# Editing a nanobody against a methyltransferase domain-containing protein

A histidine on a strand of the target, a methyltransferase domain-containing protein, lies beneath neighbouring aromatic side chains of the starting nanobody (VHH). The surrounding site combines strands, loops and a helical patch. Nothing here has been assayed: the structures and all effects on binding are a model's predictions.

Target sequence: MVKEHLAQNIIELYQIYAQEWIELRGKGLSEKVWLDRFLSLLPSSANILDLGCGSGQPIAAYFIAQGYQITGVDASEYMIEMARQSFPEHIWVQQDFREYFTEQKFQGVLAWDSFFHLTPDDQRKMFKRFAEYAQSGTALMFSSGPEQGEAIGSLFGEPLYHASLSVEEYQTLLQDNGFKLIKMIAEDVECTGHTIWLAQYL

Starting nanobody: EVQLQESGGGLVQAGGSLRLSCAASGSSSGFFDSGWYRQAPGKQREVVAVIIYFGGPQYVDSVKGRFTISRDNAKNTVYLQMNSLKPEDTAVYYCNVYDDEEKGKSEWGKGTLVTVSS

The two are predicted to dock like this:
Amino acid sequence: MVKEHLAQNIIELYQIYAQEWIELRGKGLSEKVWLDRFLSLLPSSANILDLGCGSGQPIAAYFIAQGYQITGVDASEYMIEMARQSFPEHIWVQQDFREYFTEQKFQGVLAWDSFFHLTPDDQRKMFKRFAEYAQSGTALMFSSGPEQGEAIGSLFGEPLYHASLSVEEYQTLLQDNGFKLIKMIAEDVECTGHTIWLAQYL
Amino acid sequence: EVQLQESGGGLVQAGGSLRLSCAASGSSSGFFDSGWYRQAPGKQREVVAVIIYFGGPQYVDSVKGRFTISRDNAKNTVYLQMNSLKPEDTAVYYCNVYDDEEKGKSEWGKGTLVTVSS
């Protein structure tokens, strides 16, 4: 309950500090090896859903440069307006991605550094949603914490909520929702210590 | 109530190195996220480097490759290793942590002055 309010405040934090976050994130692609793995599962010119896309930099920009079609979802009006200005030929939706309902299918679904800001219960709910976005062969990639728990950090002087499920629970949720795990590395030292999940819809 | 103590600032020649420390005390939780911020004279406080709990370290472009943020959870201490310092890095450096006991407030340190001479 108290932690749910902190989780809700994440949307407001990134809205208020959008410019500062964009500058802090920059354009570097430490995650490029994982992005290339993700793309390797997709057909050429595939459509990709980017949940928590921010301004589209640097990840969606990379996909666009590789010839993919992007639908980006982010709750921050500021971030989405920047994405529309930078990449007007792609689709950018201002919405909390917990509430993004569509009948459209995607060949790739990404939730990088956005998924772990959801509460455990909201994370569990998202796996059905990931399946609803998927068709045969759809790749799903998300980042998480390395083990079950909740943590509250600080960014720009504000609380920053994080949560993770256990490795075992994520494996069960993937399987129960039609995804086969392709690769998972906990605390990948070659990706700044990220825990990354790559799966594919059967 | 979390109390923060920054240290490690000083006067250094351009090209030199300093290591800043931010020690946190008075917290029972041990949940410390970390960031280093700086304020040059006449300017607004700006972010320098942060550790995103599940996402790892992030740096502004002006310090990438020169600065390294790190954390020692056993000591409740966050560090900023600053190499290849430039006069433009001159500022008061602040750390920031979340204080669970003040419900949704983070705490700032008092600051440590870094002066880089040419």
């Amino acid at each position: 309950m108290v932690k749910e309010h902190l989780a809700q405040n994440i949307i407001e934090l990134y809205q208020i500090y959008a410019q500062e976050w964009i500058e802090l994130r920059g354009k570097g692609l430490s995650e490029k090896v994982w992005l290339d793995r993700f793309l390797s599962l997709l057909p050429s010119s595939a459509n990709i859903l980017d949940l928590g896309c921010g301004s589209g930099q640097p990840i969606a920009a990379y996909f666009i440069a590789q010839g993919y079609q992007i639908t980006g979802v982010d709750a921050s009006e500021y971030m989405i307006e920047m994405a529309r200005q930078s990449f007007p030929e792609h689709i950018w939706v201002q919405q909390d991605f917990r509430e993004y309902f569509t009948e459209q299918k995607f060949q790739g679904v990404l939730a990088w550094d956005s998924f772990f800001h959801l509460t455990p219960d909201d994370q569990r709910k998202m796996f059905k949603r990931f399946a609803e976005y998927a068709q045969s062969g759809t790749a799903l990639m998300f980042s998480s914490g390395p083990e079950q728990g909740e943590a509250i950090g600080s960014l720009f002087g504000e609380p920053l909520y994080h949560a993770s499920l256990s490795v075992e629970e994520y494996q069960t949720l993937l399987q129960d929702n039609g995804f086969k795990l392709i690769k998972m590395i906990a605390e990948d030292v070659e990706c700044t210590g990220h825990t990354i999940w790559l799966a594919q819809y059967l | 109530e979390v109390q923060l103590q920054e240290s490690g600032g000083g006067l250094v020649q351009a090209g030199g190195s300093l290591r800043l420390s931010c020690a946190a005390s008075g917290s029972s939780s041990g949940f410390f996220d970390s960031g280093w911020y700086r304020q040059a004279p006449g300017k607004q406080r700006e972010v320098v480097a942060v550790i995103i709990y599940f996402g790892g370290p992030q740096y502004v472009d002006s310090v990438k490759g020169r600065f390294t943020i790190s954390r020692d959870n056993a000591k409740n201490t966050v560090y900023l290793q600053m190499n290849s310092l430039k006069p433009e890095d001159t500022a008061v450096y602040y750390c920031n942590v979340y204080d669970d006991e003040e419900k949704g407030k983070s705490e700032w340190g008092k600051g440590t002055l870094v002066t880089v001479s040419s």

Numbering runs sequentially along each chain and follows no antibody scheme. That histidine is the target's His162. Each candidate is made from, and compared with, the best design so far, called the template.

## Y53E and D100S

The binder's Tyr53, in CDR2, rests on the target's Ala151 and His162, while Asp100 in CDR3 grazes target Ile152. With Y53E and D100S introduced, predicted affinity holds steady, and the template stays. Glu53 keeps both contacts and Ser100 makes no lasting one, suggesting that position 53 does not need a ring.

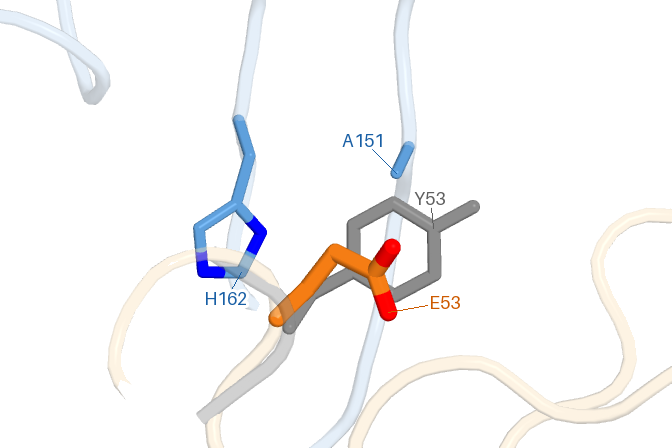
Y53E beside target Ala151 and His162, with the old side chain gray, the new one orange and target residues blue. Each close-up shows one of several predicted models, with close polar atoms joined by dashes; some don't hold up in repeat predictions, and the text doesn't count them.

## D33E, V50I and G55L

The binder's Asp33, in CDR1, lies against target Gly153 and Ser154. In CDR2, Val50 touches target Leu24 and Leu155, and the Gly55 backbone hydrogen-bonds to target His194. Carrying all three edits, the binder is predicted to interact far more weakly, so they are dropped. No reliable pose emerges. Each edit adds bulk, so crowding is plausible, but none can be singled out.

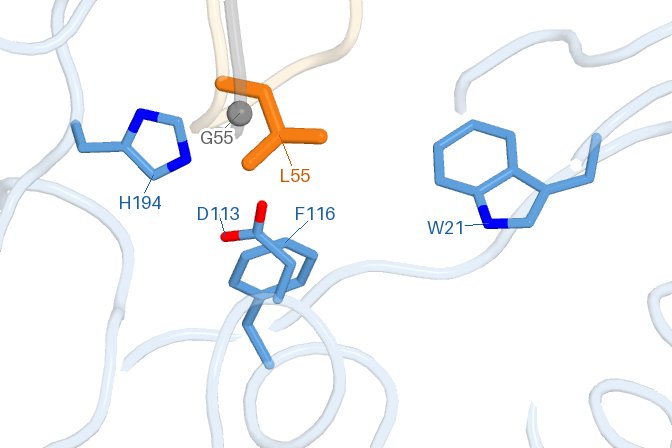
G55L with target Trp21, Asp113, Phe116 and His194.

## S106R

The binder's Ser106, in CDR3, hydrogen-bonds to the backbone of target Gly157. With S106R, it is a weaker predicted hit than the template, which is retained. The candidate cannot be placed confidently on the target. Arginine may be too long to replace a small hydroxyl so close to the target's backbone.

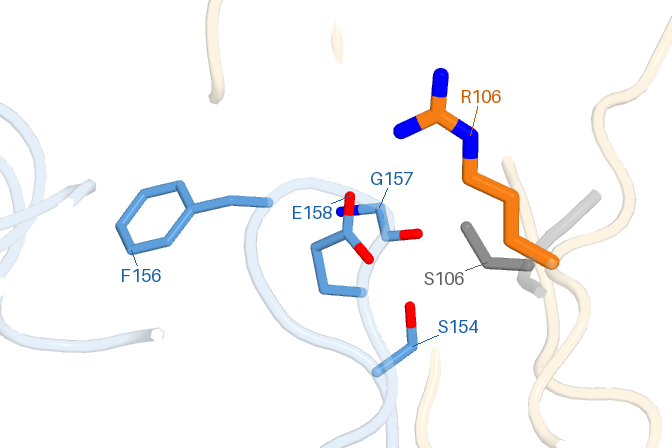
S106R near target Ser154, Phe156, Gly157 and Glu158.

## Y98N

The binder's Tyr98, in CDR3, covers target Ile152, Gly153, Ser154 and Pro159. Were it to become asparagine, the expected result would be essentially no change in binding, so the template stands. Asn98 loses Pro159 but keeps the rest, implying that the ring's extra reach adds little.

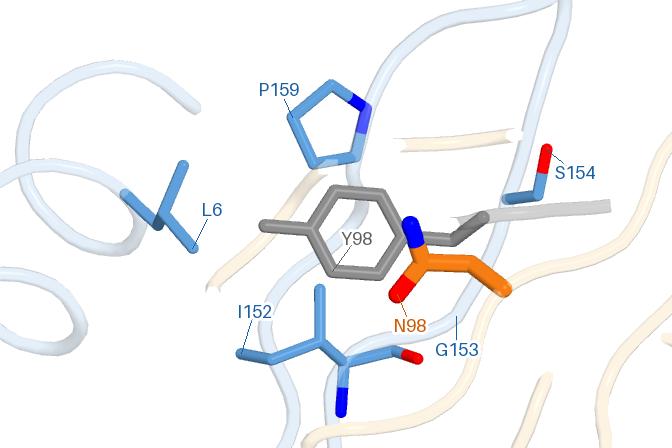
Y98N with target Leu6, Ile152, Gly153, Ser154 and Pro159.

## F31I, F54L and Y98K

The binder's Phe31, in CDR1, has no stable target contact, and Tyr98 covers the strand just described. Phe54, in CDR2, sits in a pocket formed by target Phe116, Ser144 to Pro146, and His162 to Ser164. The computed effect of these edits is a large drop in binding, and none is kept. There is no dependable pose to interpret. Removing the ring from the pocket is a possible cause, though either other edit could contribute.

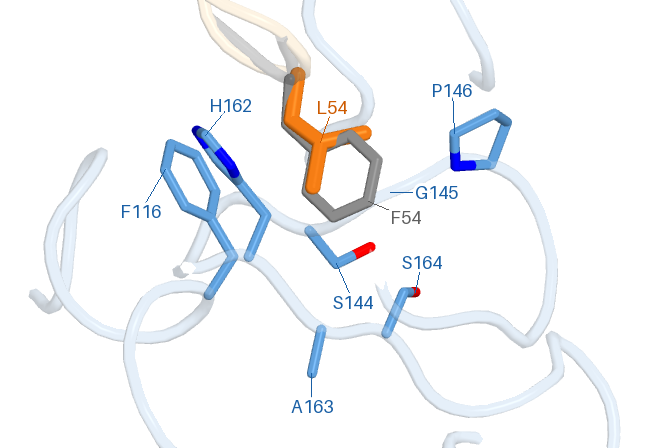
F54L among target Phe116, Ser144 to Pro146, and His162 to Ser164.

## F32V and Y53L

The binder's Phe32, in CDR1, makes no consistent target contact, while Tyr53 touches target Ala151 and His162. For this variant, predicted binding strength grows, and it becomes the template.

Val32 now lies against target Ala151, Ile152 and Gly153, and Leu53 touches only His162. The binder's Asp33 gains a hydrogen bond to the Gly153 backbone, while its Tyr98 leaves Ser154. A compact, branched side chain at 32 may fit against the strand where a ring could not, although the two edits are not tested apart.

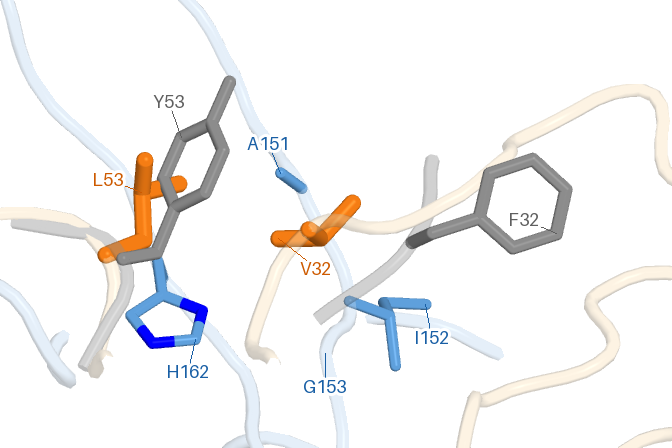
F32V and Y53L with target Ala151, Ile152, Gly153 and His162.

## I52L and K103L

The binder's Ile52, in CDR2, contacts target Leu155 and Leu160, while Lys103 in CDR3 has no regular partner. With I52L and K103L introduced, modelled affinity is about level, and the template is unchanged.

Leu52 trades Leu160 for target Trp21, and Leu103 brushes target Val2. The binder's Leu53 reaches Ala151 and its Gly55 backbone bonds to Thr192, but Val32 leaves Gly153 and Asp33 loses hydrogen bonds to Gly153 and His162. Gains and losses appear to cancel.

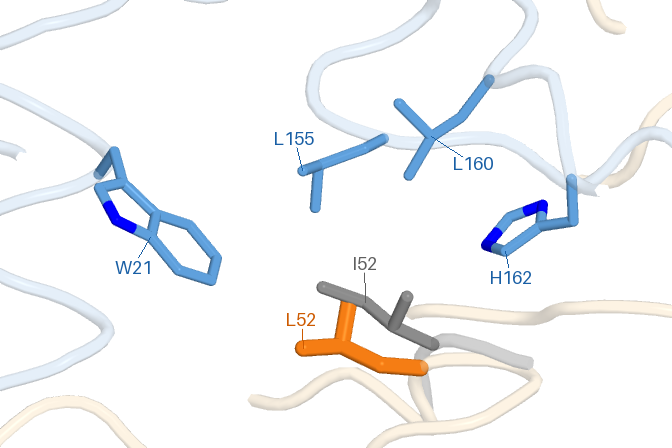
I52L with target Trp21, Leu155, Leu160 and His162.

## F54L, P57E and Y98F

The binder's Phe54 fills its pocket, Pro57 in CDR2 skims target Thr192, and Tyr98 touches target Ile152, Gly153 and Pro159. Carrying these edits, the binder forms a weaker predicted interaction than the template, so they are set aside.

Leu54 retains only target Phe116, Gly145 and His162. Glu57 finds no steady partner, and Phe98 adds Ser154. The binder also loses hydrogen bonds from Asp33 to Gly153 and Gly55 to His194, along with Ser106's packing against Gly157. An underfilled pocket is a likely contributor, though F54L is not isolated.

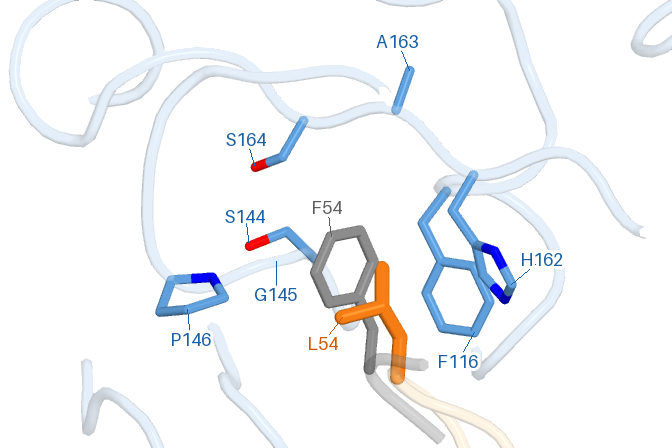
F54L in the pocket lined by target Phe116, Gly145, Pro146 and His162.

## G56P and G104Y

The binder's Gly56, in CDR2, lightly touches target Thr192, and Gly104 in CDR3 does the same to target Pro159. With both replaced, the candidate is a much weaker predicted hit and is discarded.

Pro56 presses against Thr192 and His194, Tyr104 grazes Leu6 and Pro159, and Leu53 reaches Ala151. However, the binder's Val32 comes away from the target strand altogether. Replacing either glycine could restrict a loop's shape and shift the binder.

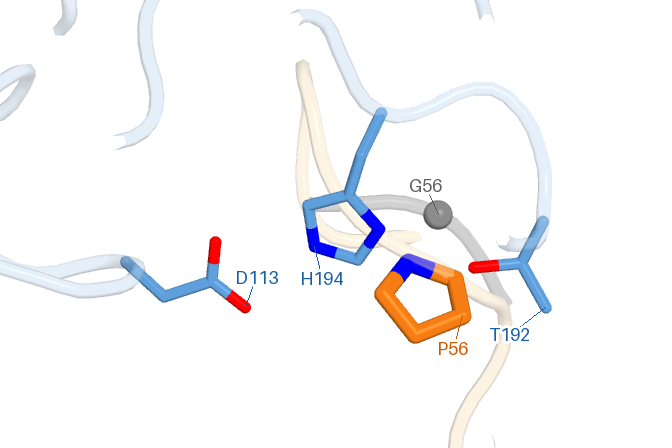
G56P near target Asp113, Thr192 and His194.

## G56L

The binder's Gly56, in faint contact with target Thr192, now changes alone. Were the template to take on G56L, the predicted result would be a large loss of binding, so glycine stays.

Leu56 packs against Thr192 and forms a backbone-to-backbone hydrogen bond with it, while the binder's Ser106 bonds to target Ser154. Meanwhile the Asp33 bond to Gly153, the Gly55 bond to His194 and framework Val60's contact with target Leu24 disappear. The loop may need a conformation that only glycine adopts comfortably.

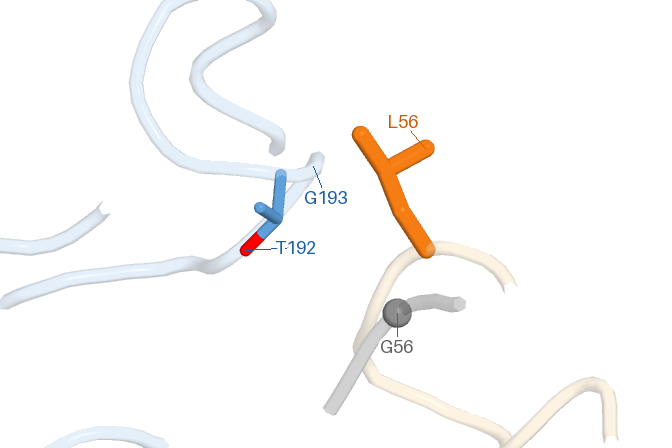
G56L beside target Thr192 and Gly193.

## L53P and F54G

The binder's Leu53 leans on target His162, and Phe54 occupies the adjoining pocket. The predicted effect of L53P and F54G is sharply reduced target engagement, and the template is kept. No credible pose is found. Glycine would leave the pocket empty and proline could distort CDR2, so either may be responsible.

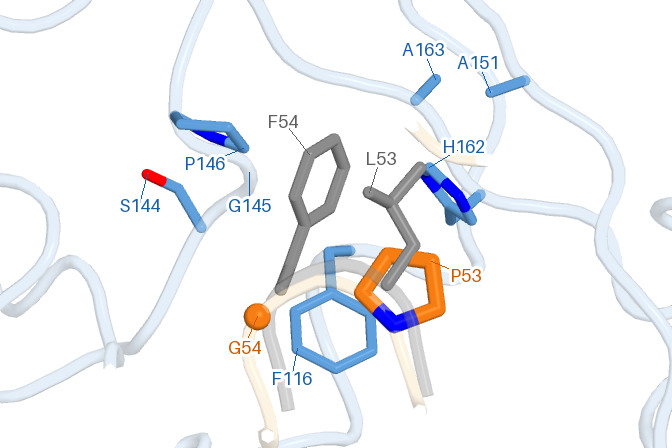
L53P and F54G with target Phe116, Pro146, Ala151 and His162.

## F54Y

The binder's Phe54 sits among target Phe116, Ser144 to Pro146, and His162 to Ser164. For the F54Y variant, computed binding strength grows, making it the new template.

Tyr54 keeps those contacts except Ala163, and the binder's Asp33 loses its bond to Gly153. A hydroxyl-bearing ring may suit this partly polar pocket, but no new hydrogen bond appears, and the contacts do not explain the gain.

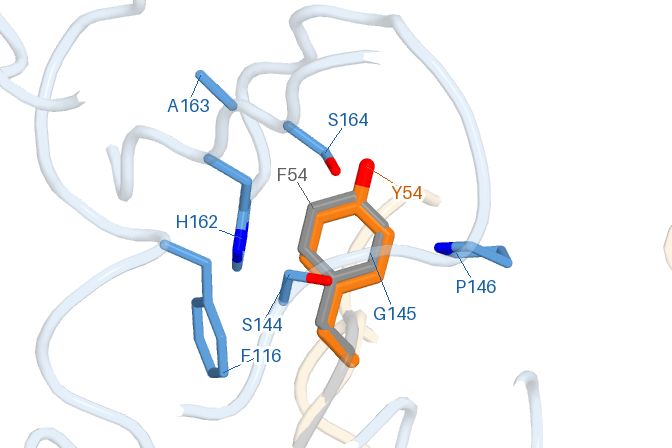
F54Y among target Phe116, Ser144 to Pro146, and His162 to Ser164.

## V32I, G55I and Q58L

The binder's Val32 lies on target Ala151 to Gly153. In CDR2, Gly55 now only brushes target Asp113, Phe116 and His194, and Gln58 touches target Leu24. With these edits introduced, predicted affinity rises, and all three enter the template.

Ile32 keeps the same partners. Ile55 packs against Asp113, Phe116 and His194, while its backbone hydrogen-bonds to Thr192 and His194. Leu58 spans Trp21 and Leu24, and the binder's Val60 reaches Glu23. Burying more nonpolar surface probably helps. The result also shows that position 55 can accept a bulky side chain.

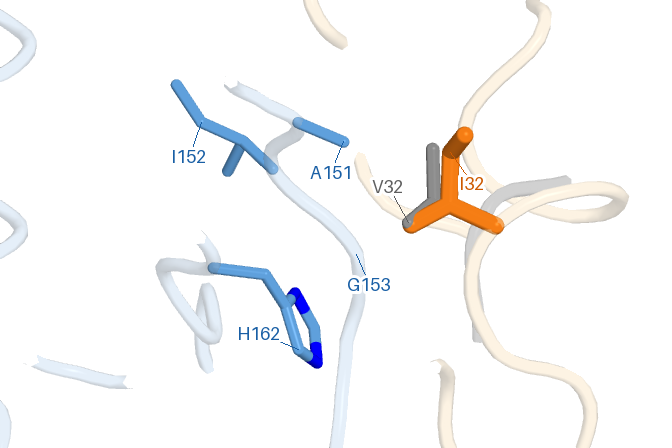
V32I with target Ala151, Ile152, Gly153 and His162.

## I32V

This edit returns the binder's Ile32, which rests on target Ala151 to Gly153, to valine. Carrying I32V, the binder forms a predicted interaction that roughly matches the template's, so Ile32 remains. The contacts are unchanged, suggesting that the preceding gain comes from G55I, Q58L or both.

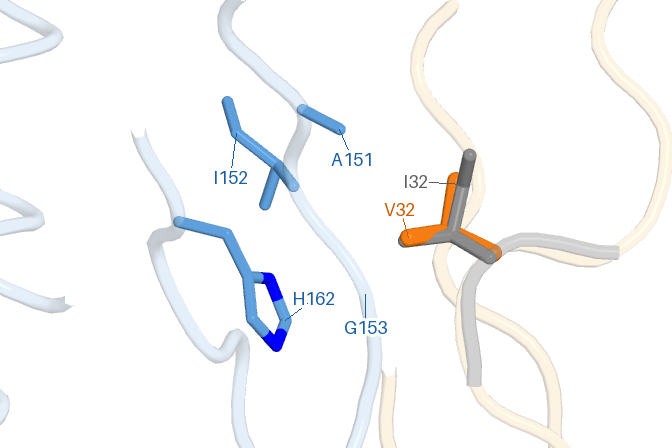
I32V with target Ala151, Ile152, Gly153 and His162.

## G56D

The binder's Gly56 still just grazes target Thr192. With G56D, the candidate is a far weaker predicted hit, and the edit is dropped.

Like leucine, Asp56 packs against Thr192 and bonds to it backbone to backbone. The binder's Tyr54 regains Ala163, but Ile32 loses Ala151, Ile55 loses Asp113, and Asp33 loses a hydrogen bond to the Ser154 backbone. Similar losses of predicted binding with nonpolar and charged side chains point to a need for glycine's backbone freedom or small size.

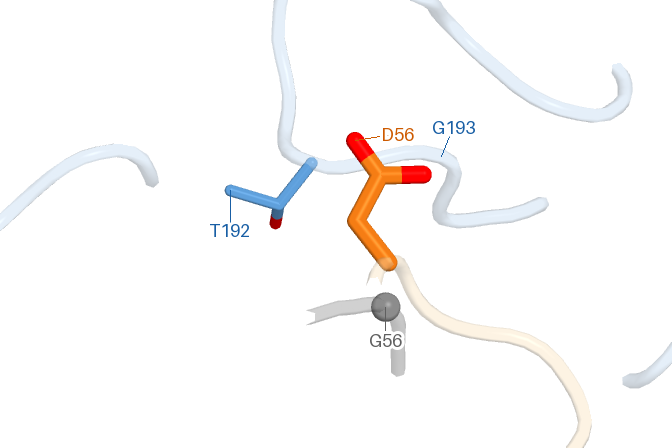
G56D beside target Thr192 and Gly193.

## The resulting design

The best design carries F32I, Y53L, F54Y, G55I and Q58L. It has a confidently modelled interface and is predicted to bind far better than the starting nanobody.

Final sequence: EVQLQESGGGLVQAGGSLRLSCAASGSSSGFIDSGWYRQAPGKQREVVAVIILYIGPLYVDSVKGRFTISRDNAKNTVYLQMNSLKPEDTAVYYCNVYDDEEKGKSEWGKGTLVTVSS

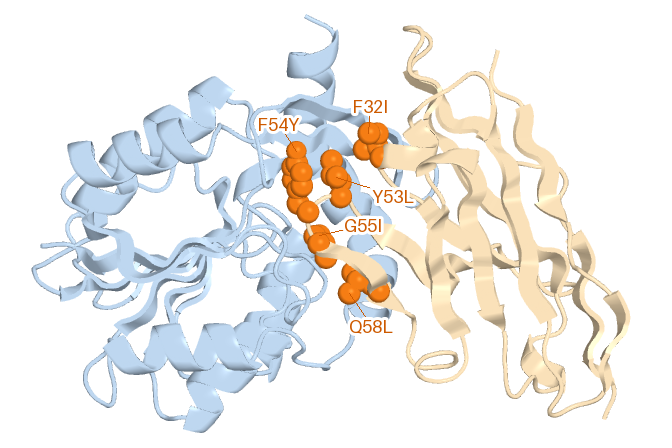
The final complex, with the target pale blue, the binder pale orange and side chains that differ from the start as orange spheres.

## What this target wants

The predictions favor an aromatic ring at binder position 54, tyrosine over phenylalanine, in the pocket between target Phe116 and His162. They favor valine or isoleucine at 32, against target Ala151 to Gly153. Ile55 and Leu58 are favored as a pair, covering the target's Phe116 and His194 and its Trp21 and Leu24 patch. Positions 52, 53 and 98 appear more tolerant.

The binder's Val47, Val50 and Val60 supply further packing around target Leu24. Hydrogen bonds run from Asp33 and Asn96 to target Ser154, from Tyr37 to the Phe156 backbone, and from Ser106 to the Gly157 backbone, though only Ser106 among these is edited alone.

The predictions argue against replacing the binder's Gly56, placing arginine at 106 and, less conclusively, shrinking the side chain at 54. A new local contact is a poor guide when the rest of the interface loosens to accommodate it.